Mutating a minibinder against a TPM domain-containing protein

The target is a TPM domain-containing protein from Sphingomonadaceae.

Target sequence: MDTADLLPPAIEAQLAARIANAEAQSKHQFVVVTVNSLGGKSIEDYGRALGNWWGIGRKGGDDSVLLIVAPNEHKARIEVADGLTKALTDQEAGIIMDDTILPRFRDQHMADGIVAGSNAILREITE

Starting binder sequence: QEYLDPKENKLVLDVVEHLLKNVNHIVAGGRSKKEIKELMKKTLKTKPKMKKKKFRSLSVEIS

The predicted pose of the binder on its target:
Amino acid sequence: MDTADLLPPAIEAQLAARIANAEAQSKHQFVVVTVNSLGGKSIEDYGRALGNWWGIGRKGGDDSVLLIVAPNEHKARIEVADGLTKALTDQEAGIIMDDTILPRFRDQHMADGIVAGSNAILREITE
Amino acid sequence: QEYLDPKENKLVLDVVEHLLKNVNHIVAGGRSKKEIKELMKKTLKTKPKMKKKKFRSLSVEIS
Repeated sequence: MDTADLLPPAIEAQLAARIANAEAQSKHQFVVVTVNSLGGKSIEDYGRALGNWWGIGRKGGDDSVLLIVAPNEHKARIEVADGLTKALTDQEAGIIMDDTILPRFRDQHMADGIVAGSNAILREITE
Repeated sequence: QEYLDPKENKLVLDVVEHLLKNVNHIVAGGRSKKEIKELMKKTLKTKPKMKKKKFRSLSVEIS
């Protein structure tokens, strides 16, 4: 139950503020989702479904990046909407995953990995 | 512009239902976890037909 409860409240609040500020500057959305379980679904199916759902009832749902973390299944995924591929390329997303996120996850510093990875993503989609 | 086929639309509803029960963090600008959960509940109640979104993805295992 609590293994995906990775972010202390103060850290979560600081991250939310950074996401809101980046969205105000760039109009690009970013969201982090952590889940206790994928319920037997692949993270690819989970991510595609959530990407299709994200933005329902909102304008601009094609301009989002999602970071999805399932620590119990040992999986993470970055979903980049087609409207953002110029701002965050596959190569850049791969570098962030490989160099920023995964090393910290492997060192069992999951919160650090999420925060550092999120800041790196936000830097790319705001600049 | 194009709607999801029925199988994909069902997958969205299944994932939203599962996520509602299993999410720990939803960190987004401008909307709280509670607000997002209420949208999930509304989605499950109304069961809308959803438009297809195009994403590019990078998945990795955490070793």

All structures and binding outcomes described here are computed predictions rather than measurements.

The first design, N24K+H25N, leaves predicted affinity about the same. Binder position 24 loses its hydrogen bond to target N36, and position 25 loses those to target D5 and L6. Both still pair with the backbone of target T34, which may matter more. The starting design is retained.

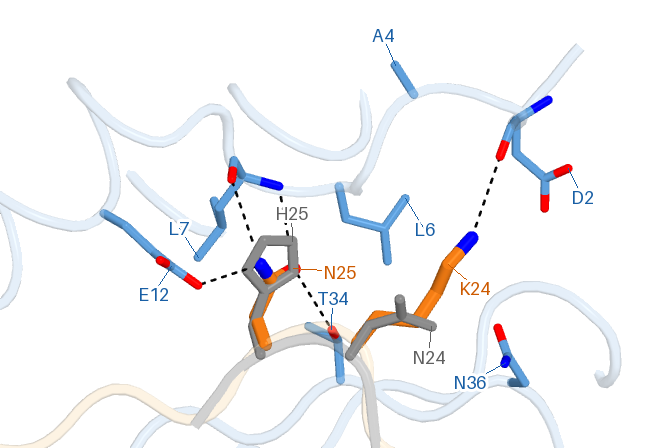
N24K+H25N near target L7, T34 and N36, with old side chains gray, new ones orange and target residues blue. The close-ups each come from a single predicted structure, whose polar contacts are dashed; a bond that most other predictions lack is treated as absent in the text.

L4E+R31Q also makes little difference to predicted binding and is set aside. In the binder's loops, E4 hydrogen-bonds to target N52, which leucine only touched, and Q31 removes a positive charge near target R58. Both changes look favorable, yet no benefit appears.

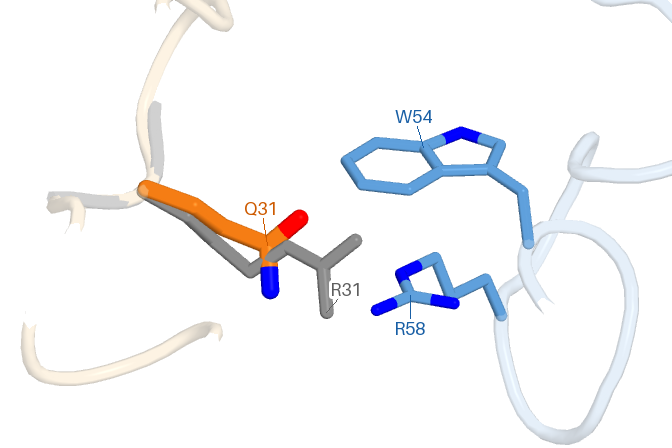
R31Q beside target W54 and R58.

With I26A+A28P, predicted affinity holds steady, and neither mutation is kept. Binder strand position 26 only grazes the target before and after, while proline in the following loop preserves alanine's contacts with target V31 and W54.

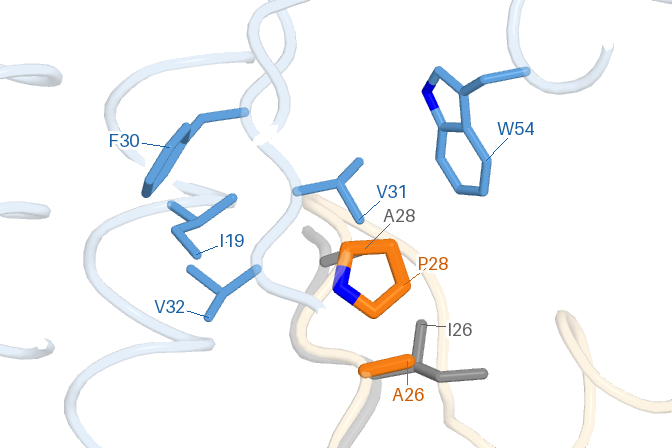
I26A+A28P near target V31, V32 and W54.

H18N+N24K is predicted to strengthen binding and becomes the best design so far. In the binder's first helix, the smaller N18 keeps histidine's hydrogen bond to target Y46 but withdraws from the target loop S37 to G39, possibly easing crowding. K24 retains its backbone pairing with target T34. N24K brought no gain earlier, which points toward H18N, although neither is tested alone.

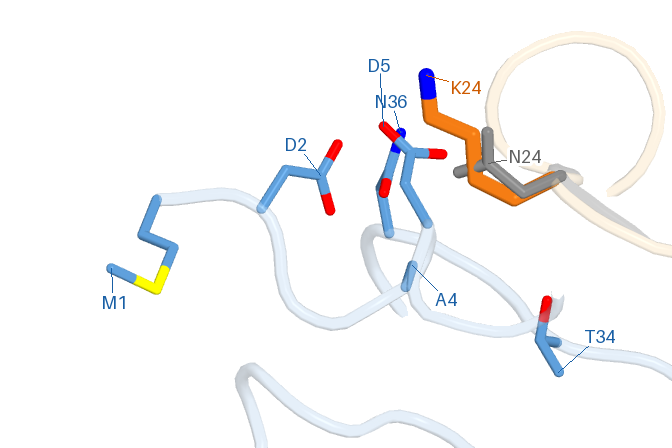
N24K near target D2, T34 and N36.

Adding L39E+S57G raises predicted affinity again, and all four mutations are carried forward. In the binder's second helix, E39 still touches target W53 and trades leucine's contact with target I56 for a salt bridge to R58. In the second strand, G57 gives up serine's hydrogen bond to target R77. The new charge pair is a plausible cause, but the two effects cannot be separated.

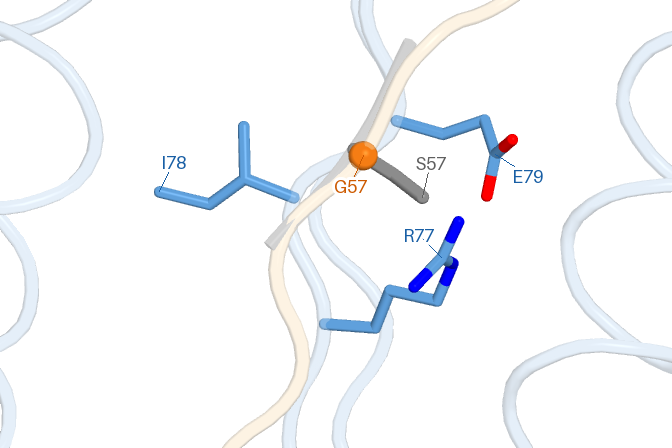
S57G beside target R77, I78 and E79.

L11F+R56E is predicted to bind about as well as the best design so far and is not adopted. Binder F11 covers the same target residues as leucine: K41, D45 and A49. E56 turns a salt bridge with target D90 into a like-charge encounter but stays paired with target V80, suggesting that the bridge is dispensable.

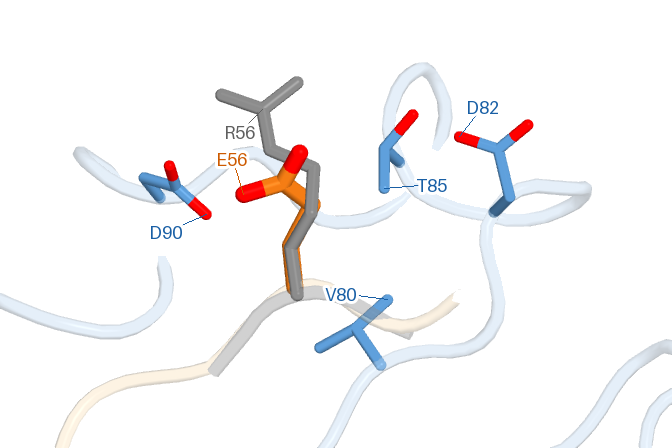
R56E near target V80, T85 and D90.

Predicted binding is essentially unchanged by K53R+S63Q, which is left behind. Arginine in the binder's loop preserves lysine's salt bridge with target D62, and the terminal residue hardly reaches the target in either form.

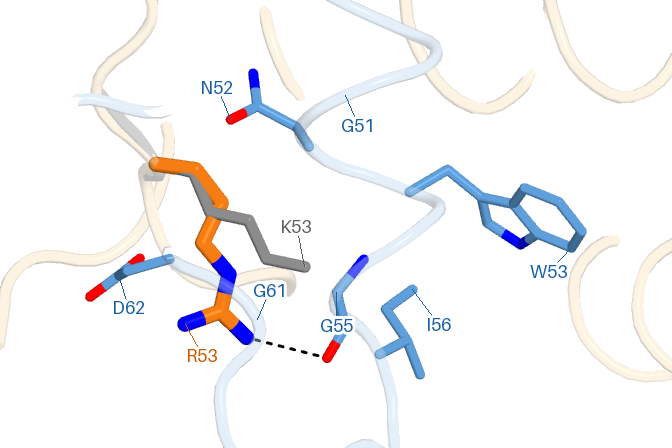
K53R near target N52, G55 and D62.

V15P+I26V is predicted to weaken binding greatly and is rejected. Binder V15 rests against target Y46 and A49, whereas proline makes no stable contact. Lacking a backbone amide hydrogen, proline probably distorts the first helix, consistent with binder E8 losing its salt bridge to target R48. The milder I26V keeps contact with target W54 but loses V33, and may contribute.

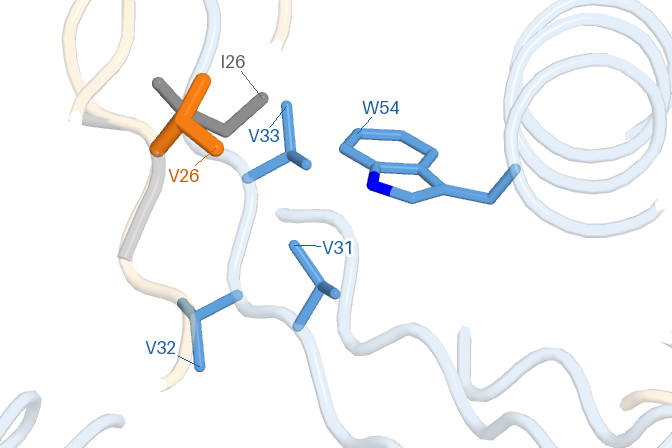
I26V beside target V33 and W54.

Predicted affinity falls with N18I+K54A, so the pair is dropped. Binder I18 touches target L38, G39, K41 and Y46, but cannot hydrogen-bond to Y46 as asparagine and histidine do. Because A54 keeps lysine's backbone bond to target D82, the loss of a polar group at position 18 is the likelier cause.

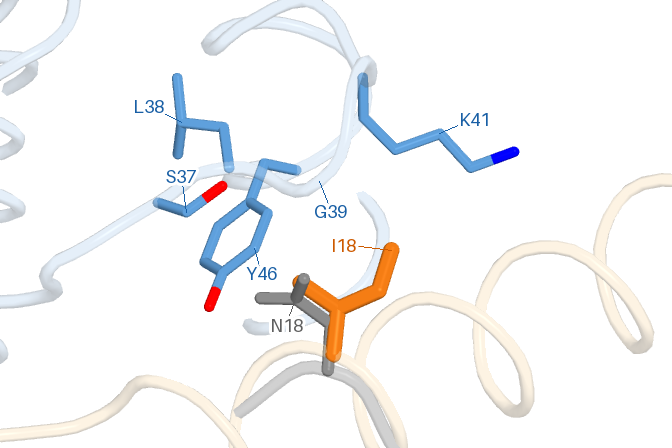
N18I among target L38, G39, K41 and Y46.

K53Y+V60N lowers predicted affinity and is discarded. The neutral Y53 loses the salt bridge to target D62. In the binder's second strand, N60 gains a hydrogen bond to target D98 but loses valine's side-chain contacts with A76 and M97. Either the missing charge or an amide on this nonpolar patch could be responsible.

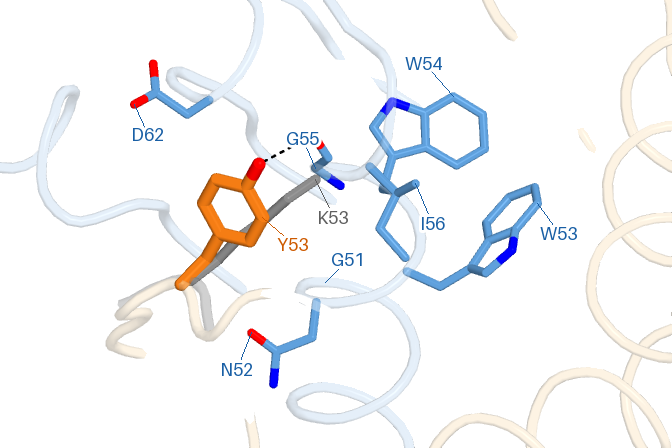
K53Y near target N52, G55 and D62.

E39H+R56Y has no clear effect on predicted binding and is not kept. The salt bridges to target R58 and D90 disappear, but binder H39 hydrogen-bonds to the backbone of target I56, and Y56 lies against target D82 and T85. These contacts may compensate, so neither bridge appears essential.

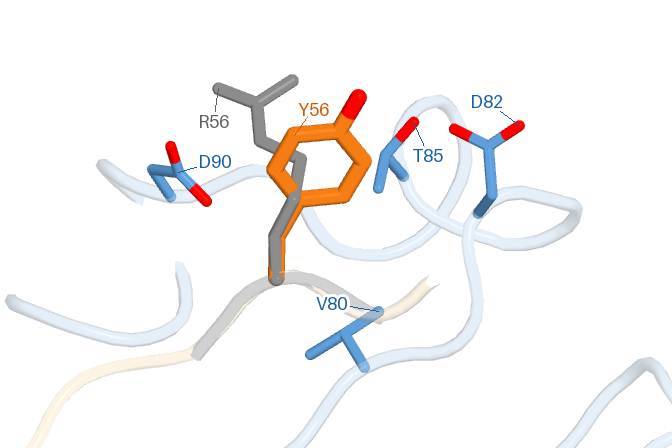
R56Y near target D82, T85 and D90.

For N22E+M40A, predicted affinity stays level, and the best design so far stands. Binder position 22 bonds to target N36 through its backbone with either side chain, and A40 still reaches target W53 despite being much shorter than methionine.

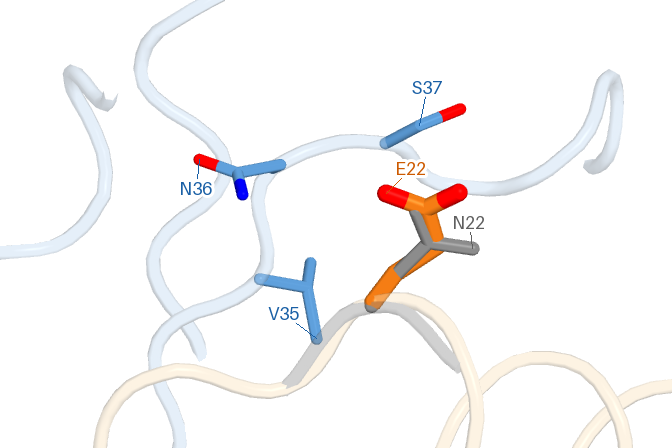
N22E beside target V35, N36 and S37.

L58A+S59N causes a large fall in predicted affinity and is rejected. Binder L58 extends from the second strand onto target G94 and M97, whereas alanine's methyl group reaches only A93, though backbone pairing survives. Since N59 preserves serine's hydrogen bonds to target E44 and R77, the lost hydrophobic bulk is the more plausible explanation.

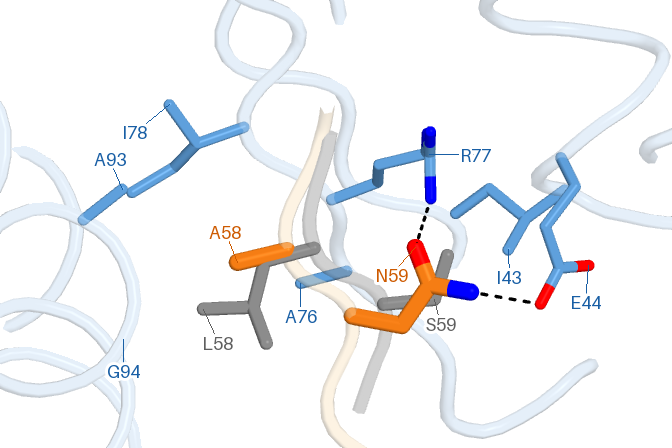
L58A+S59N near target E44, R77, A93 and G94.

S59I+V60Y is predicted to weaken binding sharply and is also discarded. Binder I59 still touches target E44 and R77 but cannot hydrogen-bond to them. Y60 spreads onto target G94 and D98 and loses valine's close fit against A76. Unsatisfied target charges, an oversized ring, or both may explain the fall.

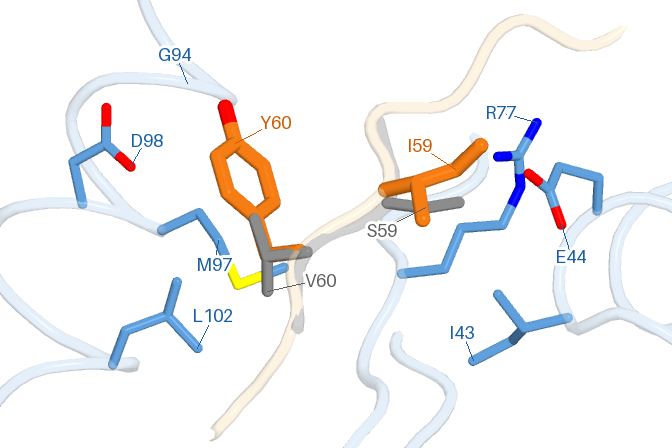
S59I+V60Y near target E44, R77, M97 and L102.

K54S+S63E leaves predicted binding much as it was and is not carried forward. Serine holds target D82 through the backbone just as lysine does, and the binder's terminal glutamate merely brushes target H74 and R106.

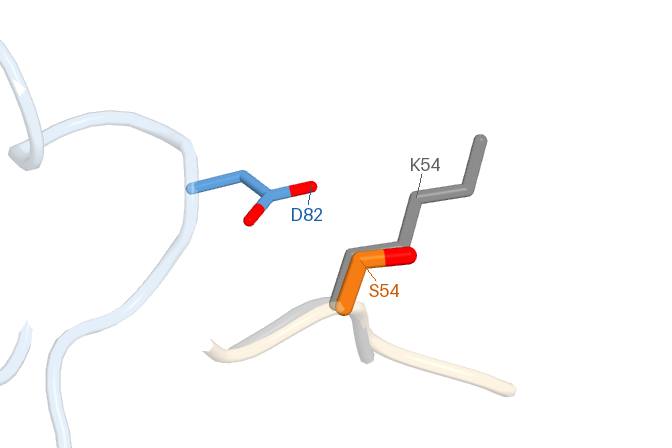
K54S beside target D82.

With K24I+G57S, predicted affinity falls, and the best design so far is unchanged. Binder I24 loses lysine's salt bridge to target D2 and settles against T34 and V35. The restored S57 makes little contact and does not recover its hydrogen bond to target R77. The contacts do not settle which mutation is responsible.

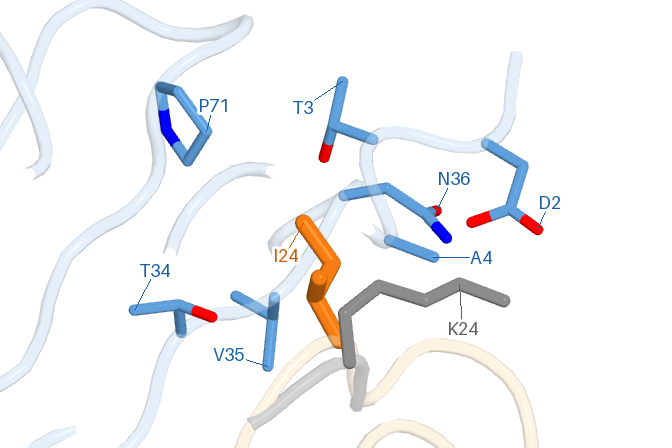
K24I near target D2, T34 and V35.

H25V+V27L yields similar predicted affinity and is set aside. Binder V25 loses histidine's hydrogen bonds to target D5, L6, L7 and E12, while L27 stays against target L15 and I19. The strand remains paired with target T34 and V32, which may explain the tolerance.

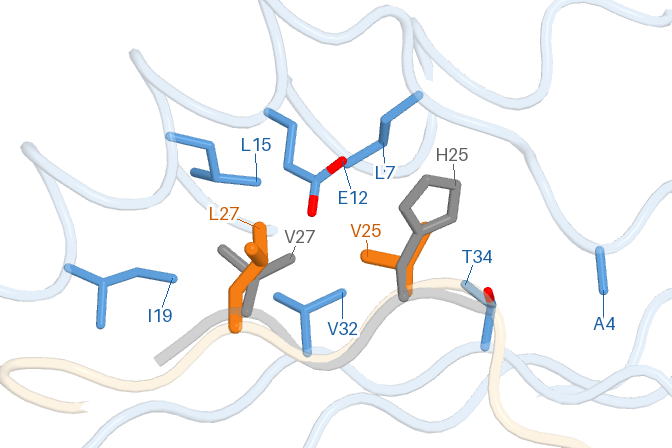
H25V+V27L near target L7, L15, I19 and T34.

K24L+K54N does not appreciably shift predicted binding and is not adopted. Binder N54 keeps the backbone bond to target D82. Leucine, like isoleucine, loses the salt bridge to target D2 while staying paired with T34. The fall with K24I+G57S may therefore reflect the restored serine or isoleucine's branched shape more than the lost charge.

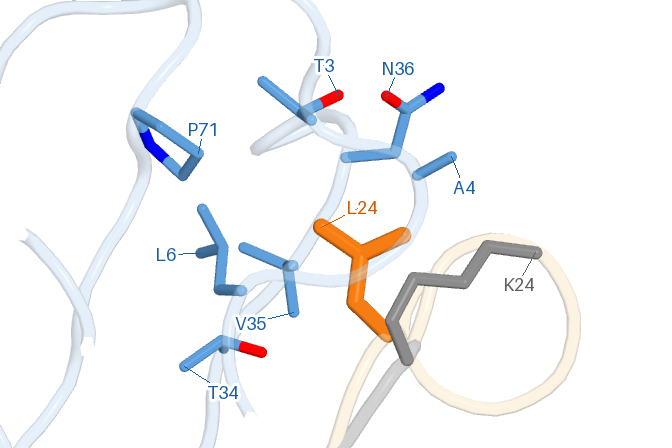
K24L near target T3, T34, V35 and N36.

The best design overall carries H18N+N24K+L39E+S57G. It has a confidently modelled interface and is predicted to bind far more strongly than the starting design.

Final binder sequence: QEYLDPKENKLVLDVVENLLKNVKHIVAGGRSKKEIKEEMKKTLKTKPKMKKKKFRGLSVEIS

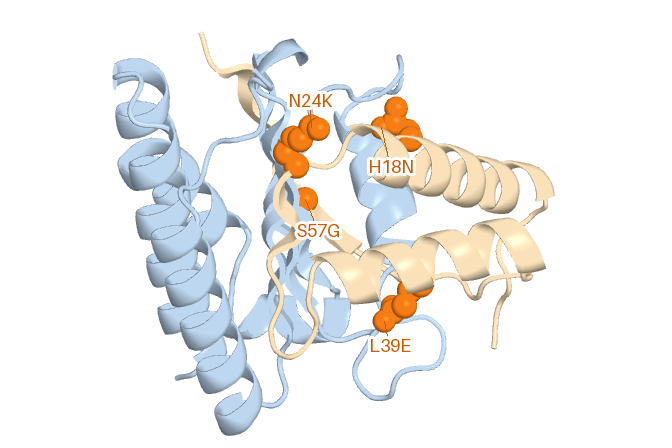
The final complex, with the target pale blue, the binder pale orange and side chains that differ from the start as orange spheres.

The predictions favor a binder whose two strands pair with the target's backbone, along target V32 to T34 and H74 to V80, while its helices cover target Y46, A49 and W53. Because mutations come in pairs, individual preferences remain inferences. The binder's second strand appears to need hydrophobic L58 and compact V60 against target M97, with a hydrogen-bonding residue at 59 facing target E44 and R77. Its first helix does best with valine at 15 and a small polar residue at 18, both against target Y46.

The favored binder also has K24, G57, a polar or acidic residue at 39, and a positive charge at 53 facing target D62. Binder positions 22, 25, 54, 56 and 63 tolerate other side chains. The predictions argue against proline within the first helix, nonpolar replacements at 18 or 59, a shortened side chain at 58, and a polar or bulky one at 60.